# What makes a binder better against a MalT-like TPR region protein?

The target is a bacterial MalT-like TPR region domain-containing protein.

Target sequence: MEGALSRVEEAERLLDKQAASGIVGHRGWAYVAVSRACLLLGRLDKARHLGDCSVASSQRQPGFRAHALHFLGDLAAHRDQFDAESGVVHYQQALALAQSHGMRPLVAHCYLGLSKLYRRTGKPEQAQENLTAATMMYREMDMGFWCEQARLM

Starting binder: MSEIRAAILILTEGKRGGKKVLSIIFIFIVVDDGKITIYIVRVLVEVDEEDKERFIENLADNLFDFEDRYQKDPKSLDLEKYVRHILDNS

The two are predicted to dock like this:
Amino acid sequence: MEGALSRVEEAERLLDKQAASGIVGHRGWAYVAVSRACLLLGRLDKARHLGDCSVASSQRQPGFRAHALHFLGDLAAHRDQFDAESGVVHYQQALALAQSHGMRPLVAHCYLGLSKLYRRTGKPEQAQENLTAATMMYREMDMGFWCEQARLM
Amino acid sequence: MSEIRAAILILTEGKRGGKKVLSIIFIFIVVDDGKITIYIVRVLVEVDEEDKERFIENLADNLFDFEDRYQKDPKSLDLEKYVRHILDNS
Repeated sequence: MEGALSRVEEAERLLDKQAASGIVGHRGWAYVAVSRACLLLGRLDKARHLGDCSVASSQRQPGFRAHALHFLGDLAAHRDQFDAESGVVHYQQALALAQSHGMRPLVAHCYLGLSKLYRRTGKPEQAQENLTAATMMYREMDMGFWCEQARLM
Repeated sequence: MSEIRAAILILTEGKRGGKKVLSIIFIFIVVDDGKITIYIVRVLVEVDEEDKERFIENLADNLFDFEDRYQKDPKSLDLEKYVRHILDNS
């Protein structure tokens, strides 16, 4: 925990320095990266802030934006700040953007996220439909790890 | 079950010996049986200004592919070798 927290804090400081300098059009991607680390470490307020920054910084970068929206879906699905309505909206926004840009792995990830949300909110038929879609896509793309993750649900 | 996620941070543009460089920081997040380990790898890369955006987009695509497909035993992972490989192909 201490080592991981220290590493995330280092990355956050570097991101803040970069933002202050006004350099680079990849900031949407960088914000998602640090926000994901914060989410995994349970720093939900920071993860939300950085996730919002990633969406704000990716207006003209649909690939990075789709990943940012998917992350906000994952954030809304976190048990300590669970917000199913927000999670469904964000995953659906990410799904639409990923589909329109041919980002098939992210499409499958969105279906998986929706499946988990529907299962947790008492909608087993919708959960199964999305799980089946994700599983089929993972198989088509030969994404063995993610096929196994879907199977264990 | 182990999970590996990857991302990049690009810090600064600068010059080294009169050549333009990018200072690139990679973040690798490894979850192994609930234990989270975060690796930060810093690299300096020379890239022409005209290729900069394409290089960054290719780099991001390679890392997305890594994240999506590379889910092997974290103990056998050689992150510096992988980082070199994806830089060479970006």

Nothing below was measured: the structures, and every call about binding, are computed predictions.

## 1. I38M/R69D

Here's what I38M/R69D did to this binder: it was predicted to lower affinity, so the starting design stayed the running best. Binder I38, on the third strand, had packed against target A4 and R7. Binder R69, on the helix, had used its side chain to hydrogen-bond to the backbone of target M141. With both mutations in, the model could no longer place the binder reliably, so there were no new contacts to compare. R69D swapped a long positive side chain for a short negative one, which probably cost the M141 bond, but the round can't separate that from the change at 38.

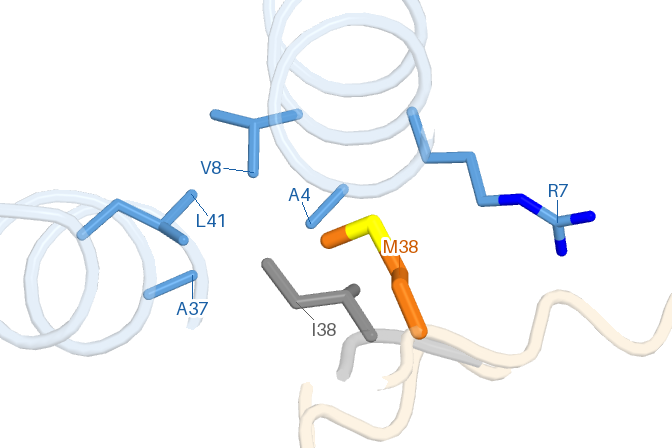
Close-up of I38M, with the old side chain in gray, the new one in orange and target residues A4, R7, V8, A37 and L41 in blue. Throughout, dashed lines are the polar contacts of just the one model drawn; some don't hold up in repeat predictions, and the text doesn't count them.

## 2. I10T/T37D

Change: I10T/T37D. Predicted effect on the binder's hold on the target: much tighter, and the pair was carried forward as the new running best. Binder I10, on the first strand, had packed on target H26 and made a backbone hydrogen bond to Q18. T10 packed on target L14 and Q18 instead, and neighboring binder L9 lost its packing on A30. Position 37, on the third strand, had no steady target contact before or after. My inference is that a smaller, partly polar side chain suits the spot beside polar Q18 better than a greasy one. Still, the mutations arrived together, so this round alone doesn't settle which one mattered.

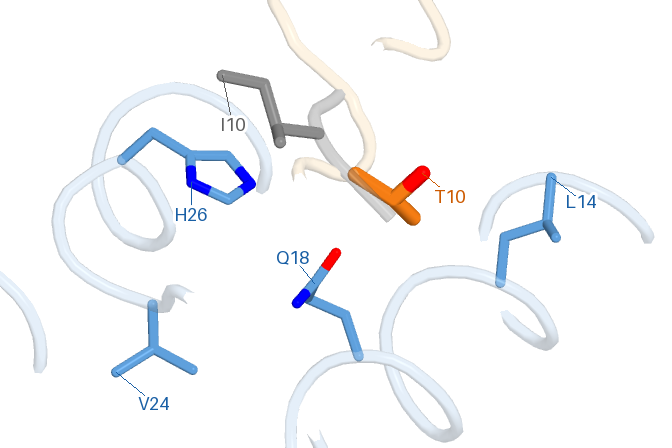
Close-up of I10T, with target residues L14, Q18, V24 and H26.

## 3. T12I

Note re T12I: it was predicted to weaken affinity for the target by a wide margin, and the running best stood. Binder T12 sits near the end of the first strand, where it had only grazed target Q18. With isoleucine there, the complex had no dependable predicted arrangement. The new side chain is larger and has lost its hydroxyl, so it may sit poorly near a polar glutamine. Such a light contact doesn't really explain so large a drop, though.

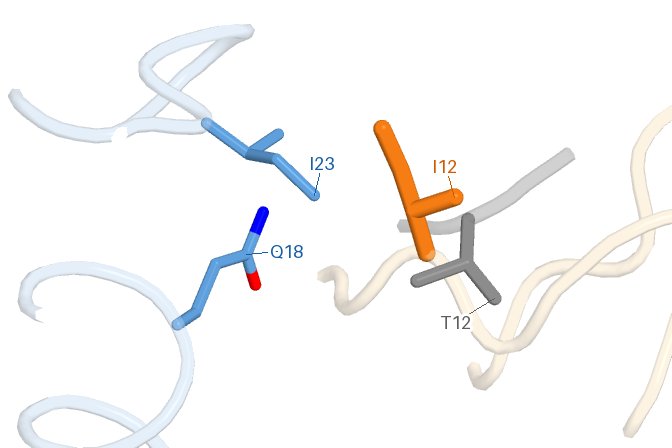
Close-up of T12I, with target residues Q18 and I23.

## 4. R5Q/L59E

In silico, the R5Q/L59E variant's affinity declined sharply relative to the running best, which was kept. Binder R5, on the first strand, had packed on target R36 despite the two like charges sitting close together. Binder L59, on the helix, had brushed target W29. The mutant pair gave no trustworthy pose, so neither replacement could be followed at the interface. L59E put a negative charge where a greasy side chain had been near a tryptophan, and that may have hurt. R5Q changed at the same time, so the blame can't be assigned.

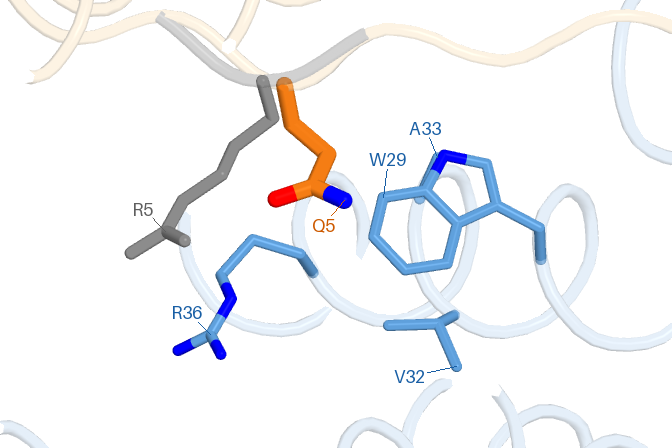
Close-up of R5Q, with target residues W29, V32, A33 and R36.

## 5. T10I

Here's what T10I did to this binder: it was predicted to lower affinity a great deal, and T10 stayed in the running best. This was a single mutation, restoring the starting residue at position 10 while D37 remained. T10 had packed on target L14 and Q18. I10 regained a backbone hydrogen bond to Q18 and packed on I23. Elsewhere, binder L11 picked up L14 and Q18, and I27 picked up A11, but I8 and A60 both lost target W29 and L9 lost A11. So the variant had new contacts and still fared far worse. That fits the idea that a bulkier, purely greasy side chain is a poor match for this spot, and it ties much of round 2's predicted gain to position 10.

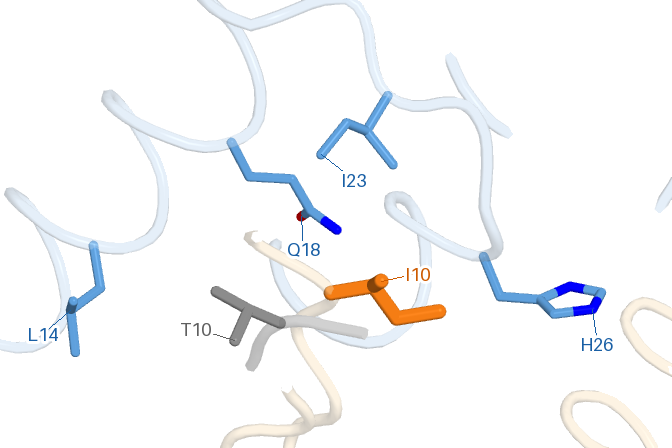
Close-up of T10I, with target residues L14, Q18, I23 and H26.

## 6. R5Q/L59K

Change: R5Q/L59K. Predicted effect on the binder's hold on the target: looser, so the running best was unchanged. This time the pose could be read. Q5 still packed on target R36 and added a hydrogen bond to it, with the like-charge pairing gone. K59 lost the light touch that L59 had on W29. Binder E3 gained packing on target F145 and W146, while binder F64 lost its packing on the target's own F64. On paper Q5 looks like an improvement, so the contacts at position 5 don't explain the result. Losing a greasy side chain near W29 might, but the two mutations weren't separated here either.

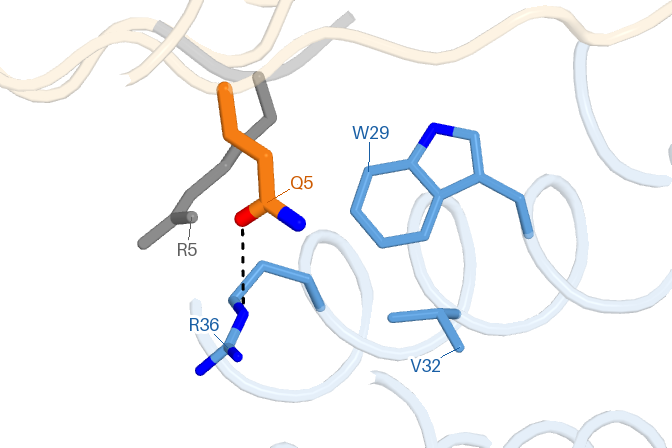
Close-up of R5Q, with target residues W29, V32 and R36.

## 7. A7M/L9Y

Note re A7M/L9Y: the pair was predicted to weaken affinity for the target severely, and it was dropped. Both residues are on the first strand. Binder A7 had packed on target W29. Binder L9 had packed on A11 and L14 while its backbone hydrogen-bonded to H26. The variant had no pose worth trusting, so what M7 and Y9 would touch is unknown. Both replacements are much larger than the originals, and the likely problem is crowding where the strand already sat against the target. Whether one or both caused it can't be told.

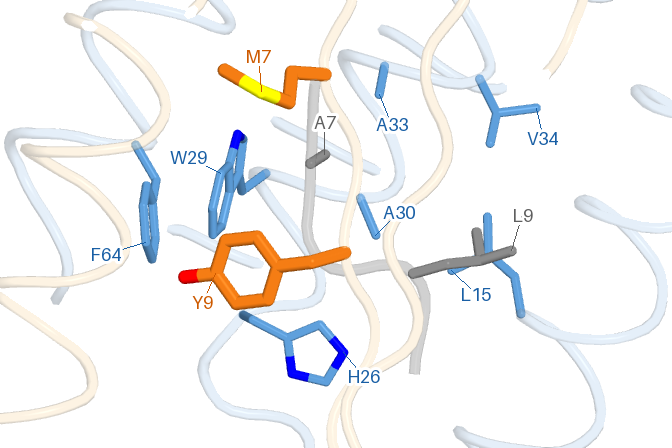
Close-up of A7M and L9Y, with the variant laid onto the earlier design's pose and target residues L15, H26, W29, A30, A33, V34 and F64.

## 8. I8L/D68E

In silico, the I8L/D68E variant's affinity declined relative to the running best, which carried on as it was. On the first strand, binder L8 kept the same partners as I8, target H26 and W29. The visible changes were on the helix. D68 had hydrogen-bonded to H109, packed on M143 and made a backbone hydrogen bond to W146, and E68 kept only the H109 bond. Next door, binder R69 lost its bond to the backbone of M141. Glutamate carries the same charge as aspartate but is longer, and that extra length may have disturbed this corner. I8L can't be cleared, because the two were tried together.

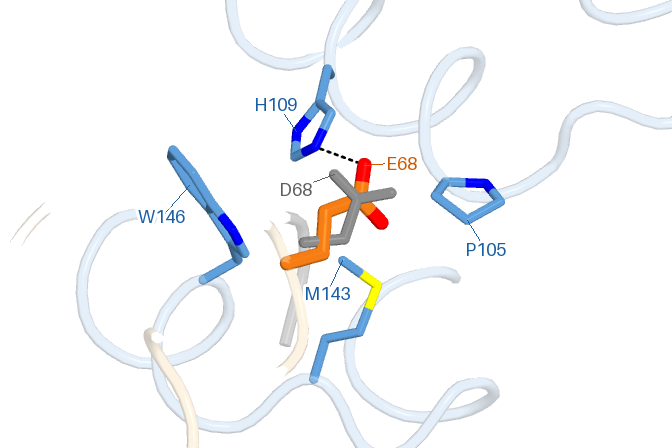
Close-up of D68E, with target residues P105, H109, M143 and W146.

## 9. E3R/I25K

Here's what E3R/I25K did to this binder: it was predicted to raise affinity, and both mutations were carried forward into a new running best. Binder E3, in the loop before the first strand, had no steady target contact, and R3 just grazed target F145. Binder I25, on the second strand, had packed on target L14, and K25 only skimmed it. So one side gained a faint contact and the other gave up a real one. The contacts don't explain the improvement, and the round can't say which mutation earned it.

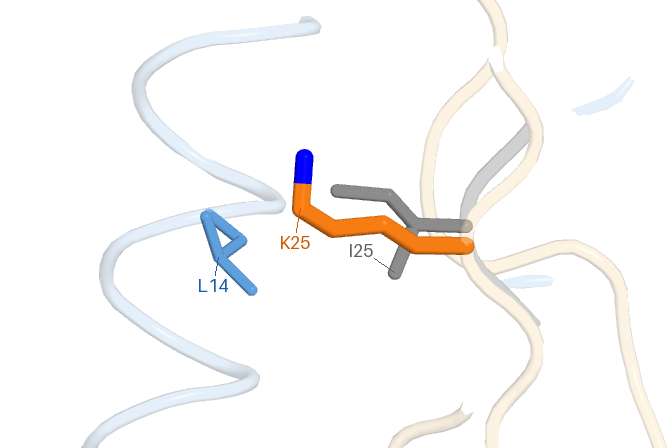
Close-up of I25K, with target residue L14.

## 10. L11F/R69H

Change: L11F/R69H. Predicted effect on the binder's hold on the target: far looser, so L11 and R69 both stayed. Binder F11 kept the backbone hydrogen bond to target Q18 that L11 had made, and added packing on I23 and H26. H69 lost R69's bond to the backbone of M141 and merely grazed P105. The whole binder also shifted on the target. R5 moved off R36 and onto L40, A6 gained A37, L9 gained W29, and A7 lost W29. The larger aromatic ring at 11 may have pushed the strand out of place, but losing the M141 bond is just as plausible a cause.

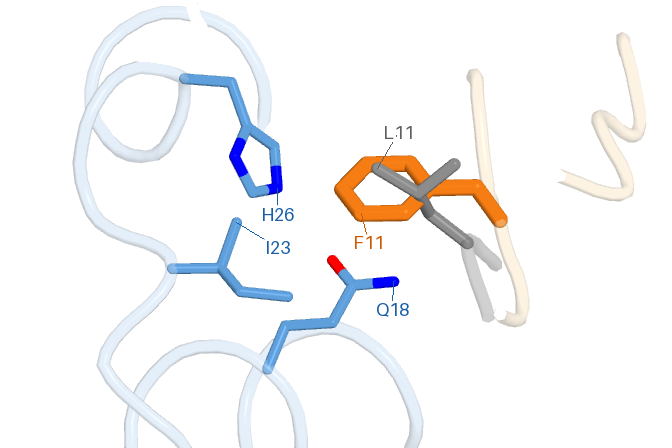
Close-up of L11F, with the old binder laid onto the new pose and target residues Q18, I23 and H26.

## 11. K25E

Note re K25E: it was predicted to leave affinity for the target about as it was, and the running best kept K25. This mutation flipped the charge at position 25 on the second strand. K25 had just touched target L14, while E25 packed on it more firmly. That firmer contact brought no predicted gain. The simplest inference is that the sign of the charge matters little at this position.

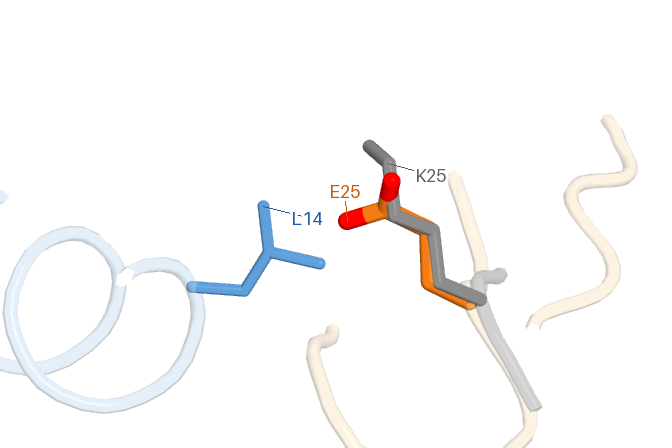
Close-up of K25E, with target residue L14.

## 12. I8Y/R42K

In silico, the I8Y/R42K variant's affinity fell far below that of the running best, which stayed put. Binder I8, on the first strand, had packed on target H26 and W29. Binder R42, on the third strand, had no steady target contact, and lysine keeps its positive charge. The model couldn't settle on a pose for the variant. The likelier culprit is I8Y, since tyrosine is a good deal bulkier than isoleucine and sits where the strand meets the target. That remains an inference, because R42K was never tried alone.

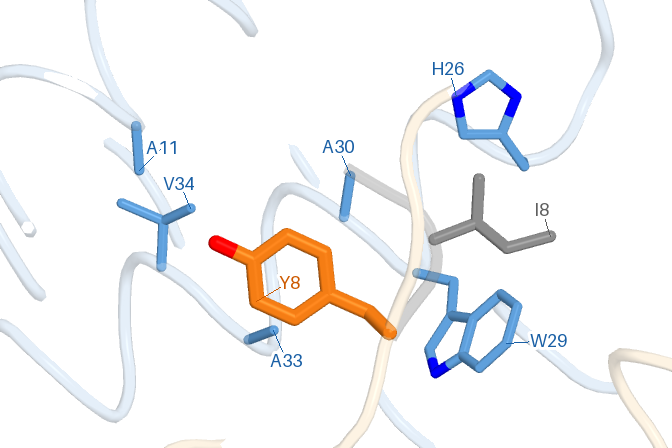
Close-up of I8Y, with the variant laid onto the earlier design's pose and target residues A11, H26, W29, A30, A33 and V34.

## 13. L63I

Here's what L63I did to this binder: it was predicted to raise affinity, and I63 was carried forward in a new running best. Position 63 is on the binder's helix, facing target W29. L63 had packed on that tryptophan, and so did I63. Both side chains are greasy and the same size, differing only in where they branch. A greasy residue clearly suits a tryptophan partner, but the listed contacts don't show why isoleucine came out ahead of leucine.

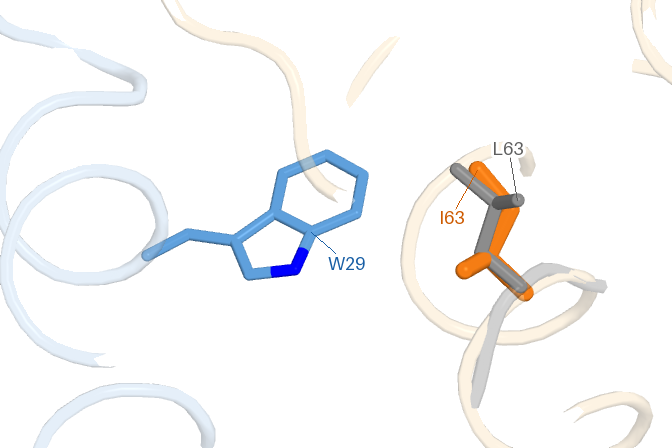
Close-up of L63I, with target residue W29.

## 14. F64M

Change: F64M. Predicted effect on the binder's hold on the target: looser, so F64 was retained. Binder F64, on the helix, had packed on target W29, F64 and H67. M64 kept the first two and lost H67. Nearby, binder A60 lost target F64, and A6 lost its backbone hydrogen bond to W29. There were gains too: binder K25 and I40 each picked up target L14, and Q71 picked up F145. They didn't make up the difference. Methionine is greasy but has no ring, and an aromatic side chain probably suits this aromatic patch better.

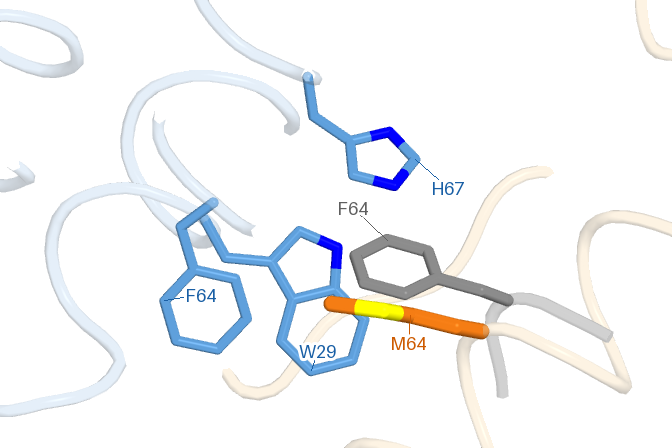
Close-up of F64M, with target residues W29, F64 and H67.

## 15. F64M/R69H

Note re F64M/R69H: the pair was predicted to weaken affinity for the target drastically, and neither mutation was kept. Here binder M64 did reach target H67, along with W29, G63 and F64. H69 lost the bond to the backbone of M141 and only brushed P105. Binder I8 and A60 both lost W29, and L9 lost its backbone hydrogen bond to H26. Round 14 tested F64M alone against the same running best and saw a smaller drop, so adding R69H appears to have made things worse. Histidine is shorter than arginine, which may be why the M141 bond went missing.

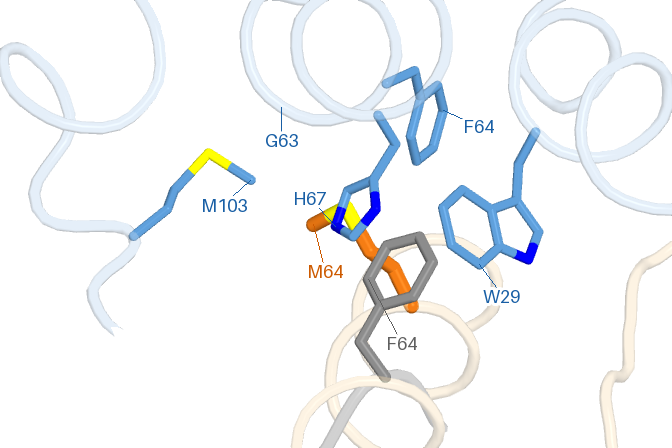
Close-up of F64M, with target residues W29, G63, F64, H67 and M103.

## 16. L11F/Y70P

In silico, the L11F/Y70P variant's affinity declined steeply relative to the running best, which was left alone. Binder L11 had packed on target I23 and made a backbone hydrogen bond to Q18. F11 kept that bond but packed on W29 instead. Y70, in the loop after the helix, had no steady contact, whereas P70 packed on target F145. The binder shifted again: I8 gained A33 and V34, R5 lost its packing on R36, A7 lost W29, and A6 lost its backbone hydrogen bond to W29. As in round 10, the larger ring at 11 came with a displaced strand. A second mutation was present both times, so the case against F11 is suggestive only.

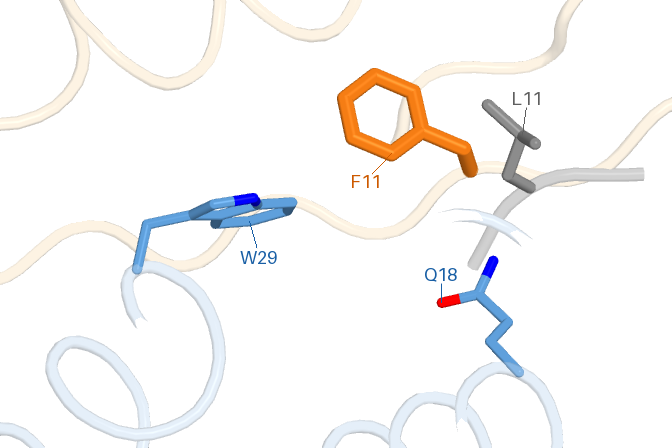
Close-up of L11F, with the old binder laid onto the new pose and target residues Q18 and W29.

## 17. T10I

Here's what T10I did to this binder when tried on the newer running best: it was predicted to lower affinity severely, and T10 stayed. T10 had still been packing on target L14 and Q18. With I10, no reliable pose came back, unlike in round 5, where the contacts could be read. The same inference holds: the larger, fully greasy side chain doesn't suit this place beside Q18.

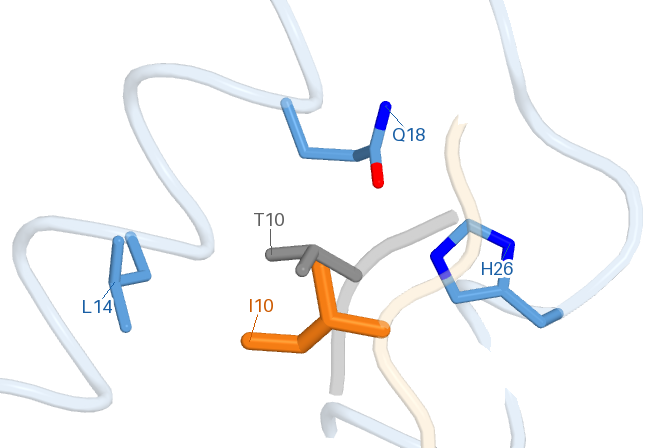
Close-up of T10I, with the variant laid onto the earlier design's pose and target residues L14, Q18 and H26.

## The overall best

The best design was the one from round 13, which carries E3R, I10T, I25K, T37D and L63I. Its predicted affinity was far better than the starting binder's, and its predicted pose was confident.

Final binder: MSRIRAAILTLTEGKRGGKKVLSIKFIFIVVDDGKIDIYIVRVLVEVDEEDKERFIENLADNIFDFEDRYQKDPKSLDLEKYVRHILDNS

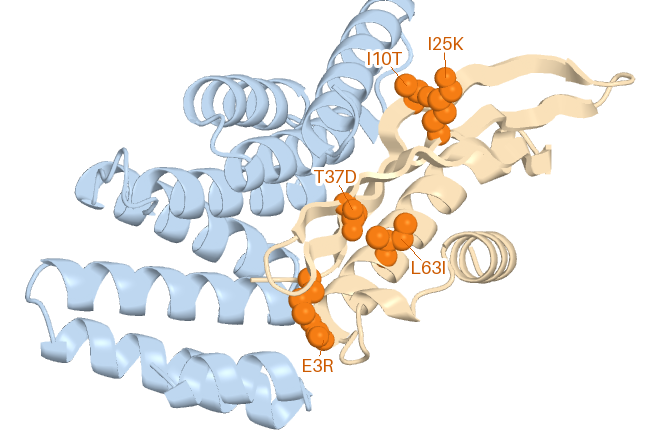
The whole final complex, with the target in pale blue, the binder in pale orange and the side chains that differ from the start as orange spheres.

## What this target wants from a binder

The predictions favor a snug first strand. Binder A7, I8 and L9 sit against target W29, H26, A11, L14 and L15, and the bulkier replacements tried there all did badly, though always in pairs. Small or medium greasy side chains look safest. At position 10, next to L14 and Q18, threonine is the clearest preference, since isoleucine lost heavily both times it was put back alone. T12 is also best left as it is. Keep leucine at 11, with the caution that phenylalanine was never tested by itself.

On the helix, the predictions favor a greasy residue at 63 against W29, with isoleucine ahead of leucine, and an aromatic one at 64 against target W29, F64 and H67. Keep R69, whose side chain reaches the backbone of M141. Every replacement there came in a losing pair, and adding histidine to F64M seemed to deepen the loss. D68, bonded to H109, is worth keeping too, though its one test was shared with I8L.

Position 25, near L14, accepted either charge equally well. R5 sits awkwardly close to target R36, yet both glutamine variants lost, each with a change at 59, so that position is unresolved. What to avoid is extra bulk along the first strand, isoleucine at 10 or 12, and giving up the arginine at 69.